Target, a YcfA family protein: MGKYEKLLFQILRGSSDANISFSDLVKLLSHFGFEMRVKGSHHIFRKDGVEERPNLQKEGSKAKPYQVKQVRNLILKYKLGDEE

Starting binder, a nanobody (VHH): QVQLQESGGGLVQAGDSLRLSCAASGRTDDIFLAGWFRQAPGKEREFVAGIVVADGSTHYADFVKGRFTISRDNVKNTVYLQMNSLKPEDTAVYYCAAFVIYIRGGEDYISAYWGQGTQVTVSS

Folding the sequences together gives this model.
């Protein structure tokens, strides 16, 4: 989990958005419980209780800054996780 | 599950200090990150400061510029934000957040928990 601690802070701070790996961003969404479907280069995400259904198109190894911001806003908008 | 309660907000003048507290209760043993965020009217919620539970390392947003200090009391499960040299632009609702890791079905999952927020108002 140490690598996800660093990744999470990089995303939350917003100062390194151009330097986030696309695969790491996708994996982080999976750790937050999003389901993913892949169609070509498109990675489509869904989670119960989240209105948005992000469609992230892979265009190289790094995520685009707008994709990073989209994920950051999801983390900040929703209580992400299981309810007991 | 984790419940978070912020306290310590209020109305102050520019240049004043405030100390915010965030008390965690419930299943707190798996909290791996804790932090403070803020949201001003009409703006997006933004990161202020964070602390890694395992090693105590701290992280700050660029706008903090040494004015705020995050700390944690491991015994009380309480996270603090000492805010010095407050400015009118620091006016916002301040939220505490905790990030928890857990394993389900052999996979690692992360949950984010949020407090209800405490208002900080800095008058000029």
């Amino acid at each position: 989990m140490g690598k996800y601690e660093k990744l999470l802070f990089q995303i939350l701070r917003g100062s390194s958005d151009a330097n986030i790996s696309f695969s790491d961003l996708v994996k982080l969404l999976s750790h937050f419980g999003f389901e993913m479907r892949v169609k070509g280069s498109h990675h489509i995400f869904r989670k119960d209780g989240v209105e948005e259904r992000p469609n992230l198109q892979k265009e190289g190894s790094k995520a685009k800054p707008y994709q990073v911001k989209q994920v950051r806003n999801l983390i900040l908008k929703y209580k992400l996780g299981d309810e007991e | 599950q984790v419940q978070l309660q912020e306290s310590g907000g209020g109305l102050v003048q520019a240049g004043d200090s405030l100390r915010l507290s965030c008390a965690a209760s419930g299943r707190t043993d798996d909290i791996f990150l804790a932090g403070w965020f803020r949201q001003a009217p009409g703006k997006e919620r933004e990161f202020v400061a964070g602390i890694v539970v395992a090693d105590g390392s701290t992280h700050y947003a660029d706008f903090v510029k040494g004015r705020f200090t995050i700390s944690r009391d491991n015994v009380k499960n309480t996270v603090y934000l000492q805010m010095n040299s407050l400015k009118p632009e620091d006016t916002a609702v301040y939220y505490c957040a905790a990030f928890v890791i857990y394993i389900r079905g052999g996979e690692d999952y992360i949950s984010a928990y949020w407090g209800q927020g405490t208002q900080v108002t800095v008058s000029s």

The site combines a largely hydrophobic helical surface, including target L8, F9, L12, F32, I75 and L76, with a C-terminal loop ending in the acidic D82, E83 and E84. The nanobody meets it with its three CDR loops and part of its framework. Numbering runs sequentially along each chain, without an antibody scheme. All structures and binding effects described here are computed, and none has been tested experimentally.

Mutations are always in the binder. Each trial is compared with the parent sequence, the best design up to that point.

## Trial 1: L33K + R104N + D108I

Binder L33, in CDR1, packs against target L8 and F9. In CDR3, R104 forms salt bridges with target D82 and E84, and D108 makes a backbone hydrogen bond to target H31. Mutating all three is predicted to destabilize the complex severely, and no reliable pose emerges. A charge placed against hydrophobic residues and the loss of salt bridges are both plausible causes.

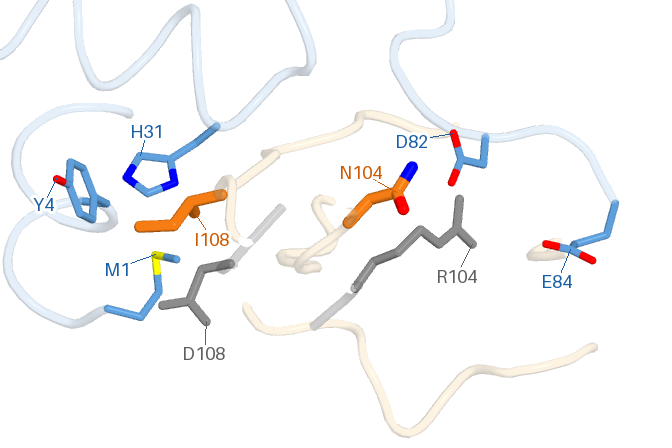
D108I and R104N laid onto the parent's pose near target H31, D82 and E84, with old side chains gray, new ones orange and target residues blue. Throughout, dashed lines are the polar contacts of just the one model drawn; some don't hold up in repeat predictions, and the text doesn't count them.

## Trial 2: L33N

The leucine touching target L8 and F9 becomes a polar residue of similar size. The prediction is essentially unchanged, so the parent stays. N33 lies against target E5 and F9 and hydrogen-bonds to the E5 backbone, while binder F99 loses target I75. The new bond may offset the reduced hydrophobic contact.

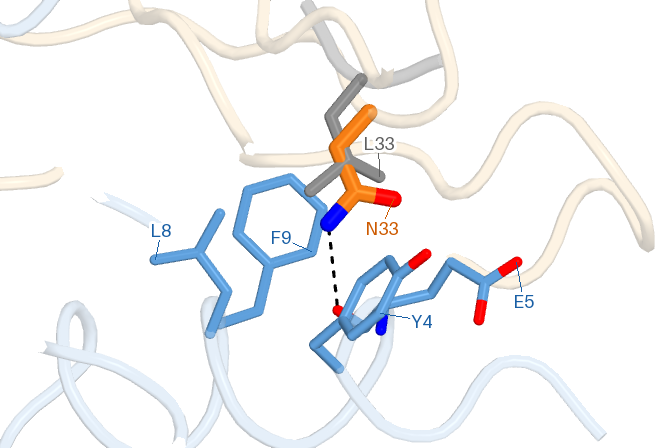
L33N with target Y4, E5, L8 and F9.

## Trial 3: L33W + D108E + Y113R

These mutations alter L33, beside target L8 and F9; D108, bonded to target H31; and CDR3 residue Y113, which rests on target K79. The variant underperforms badly in silico and cannot be placed with confidence. Tryptophan may crowd the helix, and arginine may be repelled by K79, but their effects cannot be separated.

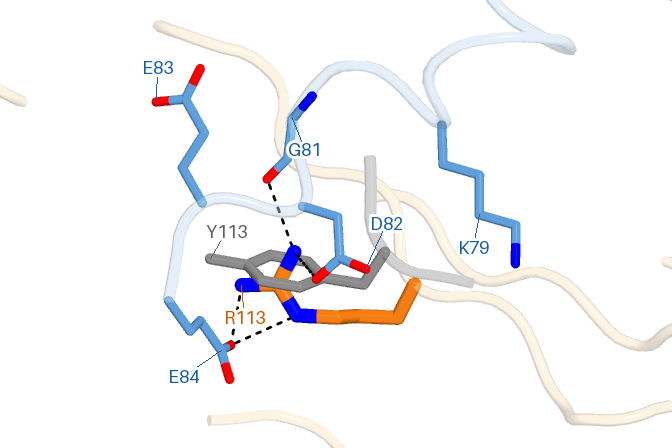
Y113R with target K79, G81, D82, E83 and E84.

## Trial 4: F99S

Binder F99, in CDR3, sits among target L8, L12, F32 and I75. Serine here is expected to hurt greatly. The model finds no convincing pose, and this time a single mutation is responsible. The ring probably anchors the binder in a hydrophobic patch that a small hydroxyl side chain cannot fill.

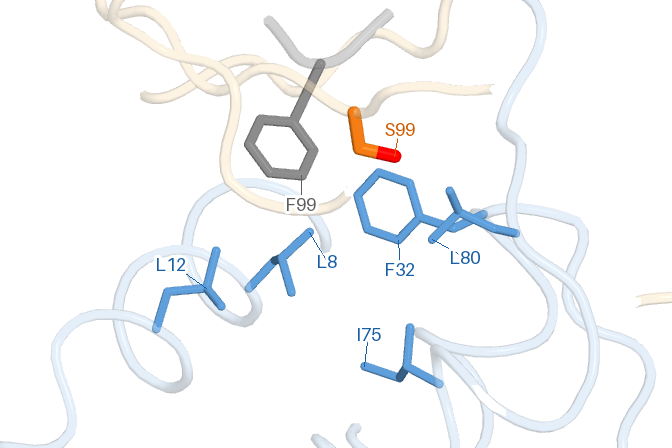
F99S with target L8, L12, F32, I75 and L80.

## Trial 5: V52N + D108G + S111T

V52, in CDR2, contacts target E5 and F9, D108 bonds to target H31, and CDR3 residue S111 only grazes target L80 to D82. The combination comes out behind in the prediction. G108 keeps the backbone bond and T111 adds a hydrogen bond to the backbone of target L80, but N52 retains only F9, and binder F47 loses its own contact with that ring. Poorer packing around F9 may outweigh the added bond.

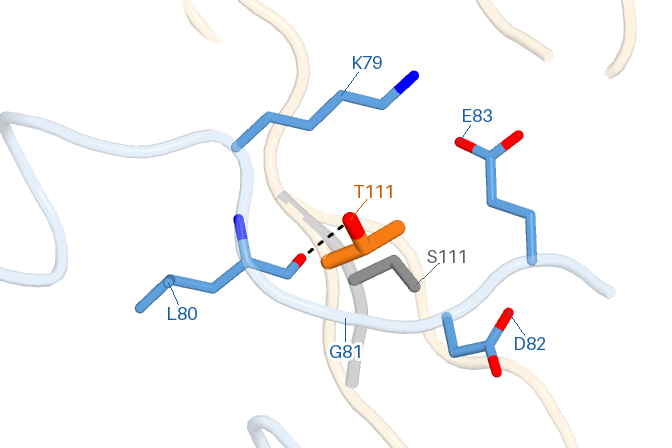
S111T with target residues K79 to E83.

## Trial 6: L33I + I101W + Y109G

L33 touches target L8 and F9. Within CDR3, I101 has no consistent partner and Y109 lies on target G33. Together the mutations are predicted to destabilize the complex. I33 meets target E5 and F9 and W101 reaches target M1, whereas G109 merely brushes target H31. Losing the tyrosine could remove useful packing or loosen the loop, though this trial does not isolate it.

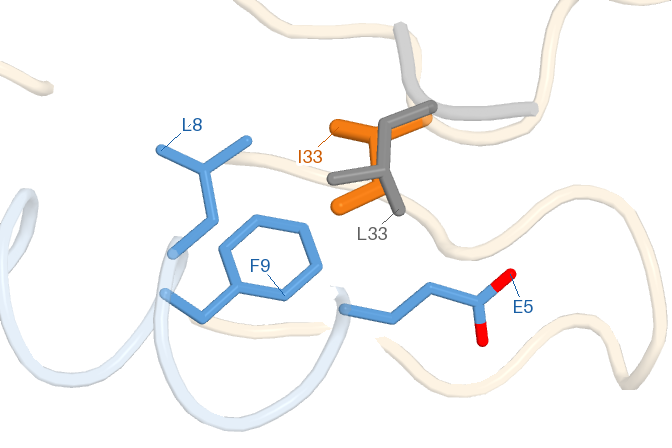
L33I with target E5, L8 and F9.

## Trial 7: I110V

CDR3 residue I110 packs against target H31 and F32 and shares a backbone hydrogen bond with H31. Valine, one carbon shorter, falls far behind in the prediction. Those contacts all persist, and the only loss is the salt bridge between binder R104 and target D82. A looser fit may shift the loop, but the contacts do not fully explain so large an effect.

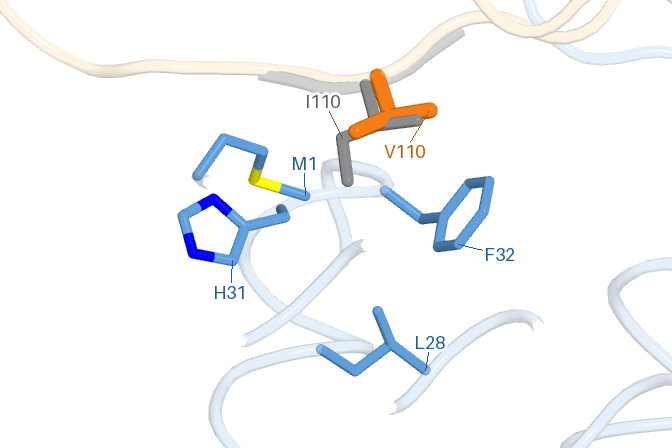
I110V with target M1, L28, H31 and F32.

## Trial 8: F99E + R104H + Y113E

F99 occupies the hydrophobic patch, R104 pairs with target D82 and E84, and Y113 leans on target K79. Replacing them is expected to hurt substantially, and the binder has no dependable pose. Burying a carboxylate at 99 should be costly, and the other two mutations make CDR3 more negative beside an acidic tail.

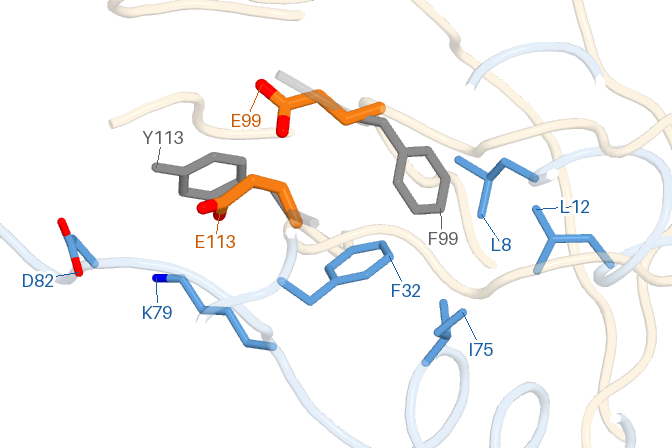
F99E and Y113E laid onto the parent's pose, with target L8, L12, F32, I75, K79 and D82.

## Trial 9: L33W + H59Y + I101T

L33 contacts target L8 and F9, CDR2 residue H59 also touches F9, and I101 makes no steady contact. In silico, this variant underperforms by a wide margin. W33 packs against target F9 and L12 but not L8, Y59 stays on F9, and T101 and binder D108 reach target M1. Two enlarged side chains may crowd F9, although neither can be singled out.

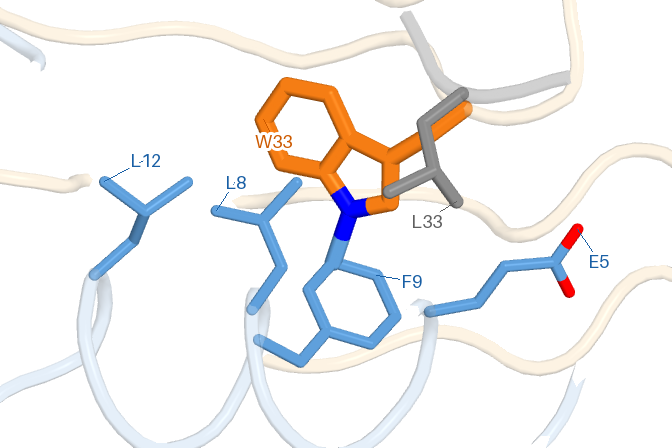
L33W with target E5, L8, F9 and L12.

## Trial 10: F99Y + R104Y + Y109N

The mutated residues are F99 in the hydrophobic patch, R104 at the acidic tail and Y109 on target G33. A large destabilization is predicted. Y99 keeps target L8 and F32 but loses L12 and I75, Y104 has no lasting partner, and N109 hardly reaches target H31. Binder W114 also leaves target L76, and binder R45 approaches the like-charged target K79. The added hydroxyl at 99 and the missing salt bridges could both contribute.

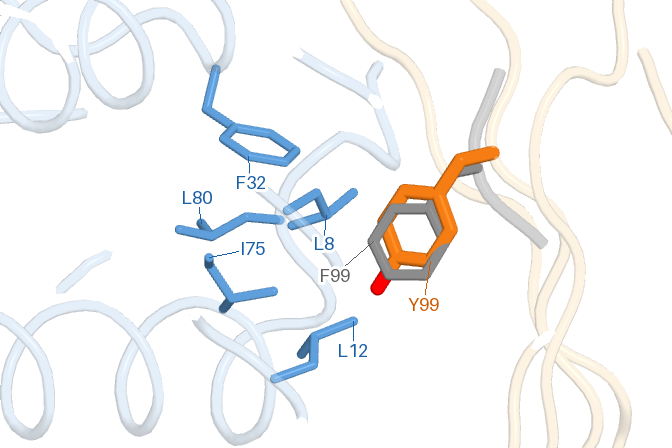
F99Y with target L8, L12, F32, I75 and L80.

## Trial 11: I51S + F99I + A112K

I51, in CDR2, skims target F9, F99 fills the hydrophobic patch, and CDR3 residue A112 bonds backbone to backbone with target L80. The prediction puts this variant far behind, without a trustworthy pose. Isoleucine may not reproduce the reach of the phenyl ring, and lysine brings a charge near hydrophobic residues, so the cause is ambiguous.

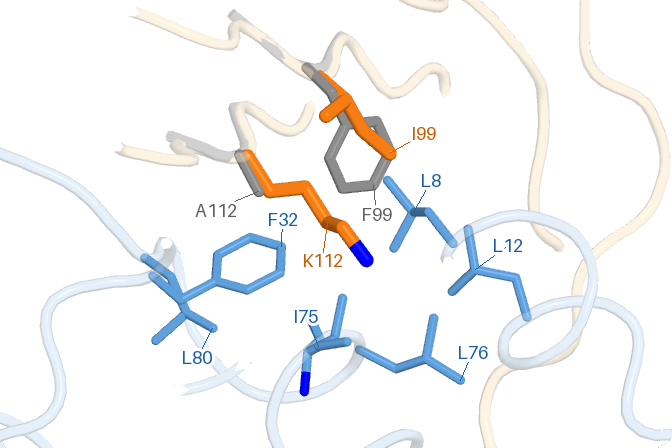
F99I and A112K laid onto the parent's pose, with target L8, L12, F32, I75, L76 and L80.

## Trial 12: L33I

The leucine against target L8 and F9 is exchanged for its isomer. This is predicted to stabilize the complex, and the variant becomes the parent sequence. I33 keeps both partners and adds target E5. Binder F32 gains target Y4 and binder R45 bonds to the backbone of target L76, although F99 loses target L8. The β-branched shape seems to fit the helix better, which suggests that the setback in trial 6 arose from the accompanying mutations.

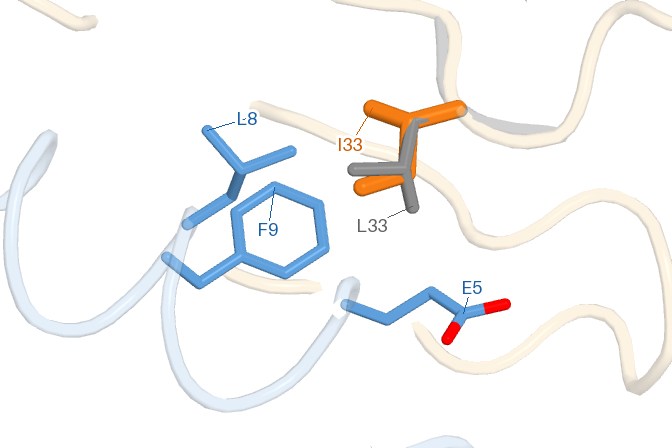
L33I with target E5, L8 and F9.

## Trial 13: F32G + I51F + Y102H

Binder F32, in CDR1, covers target Y4, E5 and L8. I51 has only a glancing contact with target F9, as does CDR3 residue Y102 with target D82. The set is expected to hurt considerably. G32 and H102 hold no steady contacts, F51 remains peripheral, and the salt bridge from R104 to target D82 disappears. Removing the ring at 32 is the likeliest cause, though it is not tested alone.

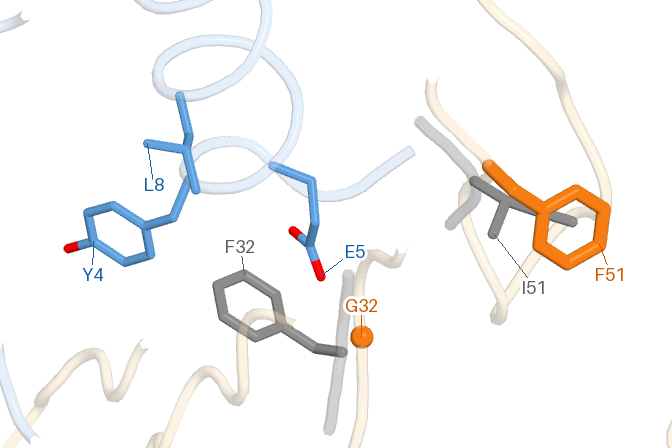
F32G and I51F with target Y4, E5 and L8.

## Trial 14: V52G + I101W + Y109R

In the current parent, V52 touches target M1, E5 and F9, I101 touches target Y4, and Y109 lies on target G33. The variant outperforms it in silico, and all three mutations are carried forward. W101 spans target M1, Y4 and H31, while R109 packs against H31 and G33 and forms a salt bridge with target D82. G52 nearly withdraws from the surface, and binder S57 gains a hydrogen bond to target E5, although binder D55 now lies near that like charge. Broader aromatic packing and the new charge pair plausibly share the credit.

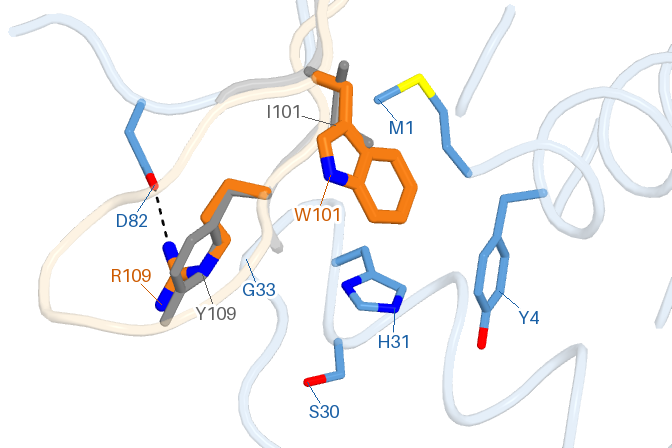
Y109R and I101W with target M1, Y4, S30, H31, G33 and D82.

## Trial 15: A54S + V100T + D108P

Neither A54 in CDR2 nor V100 in CDR3 contacts the target consistently, while D108 makes its backbone bond to target H31. The variant draws level in the prediction and is not retained. P108 keeps that bond and packs on H31, and T100 still has no partner. S54 hydrogen-bonds to target E5 as S57 lets go of it, apparently trading one interaction for another.

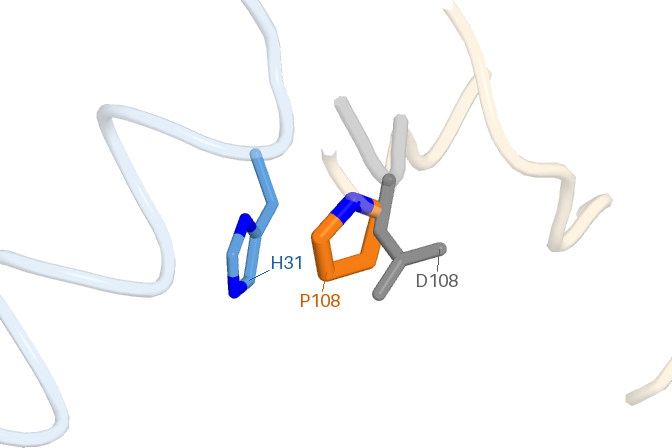
D108P with target H31.

## Trial 16: D30S + S111G + A112L

D30, in CDR1, has no stable contact. S111 now bonds to the backbone of target D82, and A112 to that of target L80. These mutations are expected neither to help nor to hurt, leaving the parent in place. S30 finds no partner, G111 loses the serine's bond, and L112 packs against target I75 instead of bonding to L80. Binder Y113 picks up the D82 backbone while S57 releases target E5, so gains and losses may cancel.

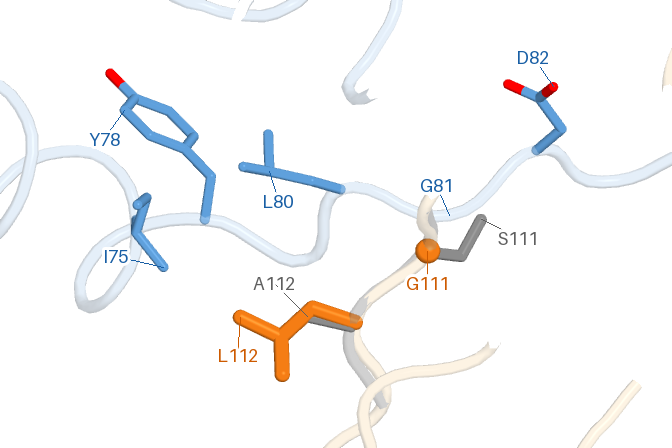
A112L and S111G with target I75, Y78, L80, G81 and D82.

## Trial 17: V100T + S111G + A112L

V100 has no regular partner, while S111 and A112 hold the backbone of target D82 and L80, respectively. This combination comes out ahead in the prediction and is kept. L112 makes backbone hydrogen bonds with both target L80 and G81, and framework residue E44 bonds to target N73, although F99 loses target I75. Glycine at 111 may let the two backbones align more closely. T100 still touches nothing steadily, so direct contacts do not explain the difference from trial 16, and an indirect effect on loop shape is possible.

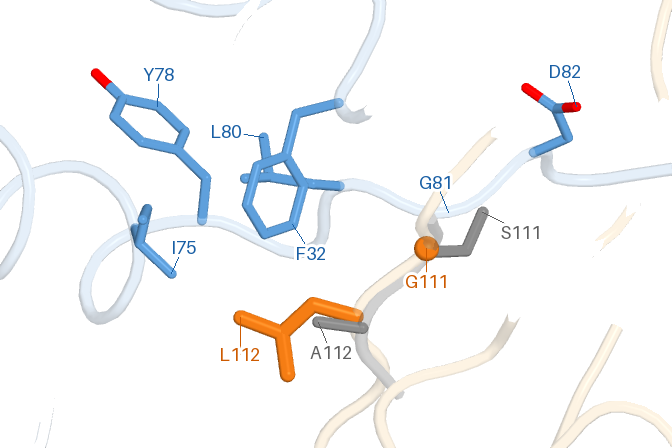
A112L and S111G with target F32, I75, Y78, L80, G81 and D82.

## What the target favors

The best design overall carries L33I + V52G + V100T + I101W + Y109R + S111G + A112L. It is predicted to form a far more stable complex than the starting binder, with a confidently modeled interface.

Final sequence: QVQLQESGGGLVQAGDSLRLSCAASGRTDDIFIAGWFRQAPGKEREFVAGIGVADGSTHYADFVKGRFTISRDNVKNTVYLQMNSLKPEDTAVYYCAAFTWYIRGGEDRIGLYWGQGTQVTVSS

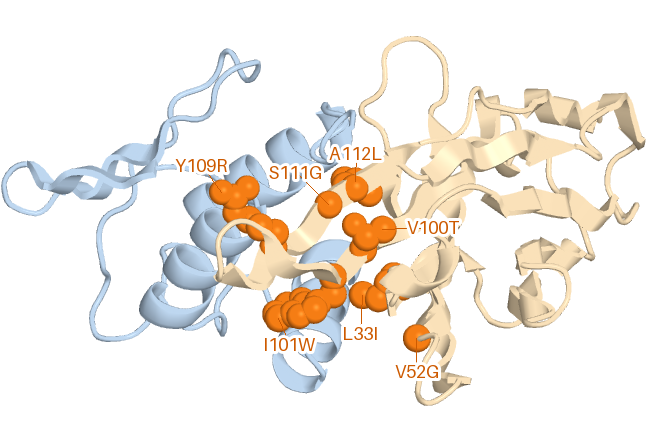
The final complex, with the target pale blue, the binder pale orange and side chains that differ from the start as orange spheres.

The predictions favor close hydrophobic packing on the target's helices. Binder F99 meets target L8, L12 and F32, and binder I110 meets target H31 and F32. Shrinking either alone is very costly in the models, and no variant replacing F99 holds up. Position 33 does best with isoleucine and tolerates asparagine, whereas lysine and tryptophan appear only in combinations that fare poorly. Binder F32 and W101 provide aromatic cover near the target's N-terminus, while framework residues F37, F47 and W114 extend the packing across target F9, L12 and L76.

Around this core, the models favor complementary charge and backbone hydrogen bonds. Binder R104 pairs with target D82, and binder D62 with target R13. Arginine at 109 belongs to a favorable combination, though its salt bridge is absent from the final model, where it lies near target K47. Positions 108 and 112 bond through their backbones and accept some side-chain variation, with G111 and L112 suiting the target's tail in the presence of T100.

The predictions argue against small or charged residues at 99, shortening I110, and probably against removing binder F32 or R104 or crowding target F9. Because most mutations are tested in groups, the evidence is firmest for positions 33, 99 and 110.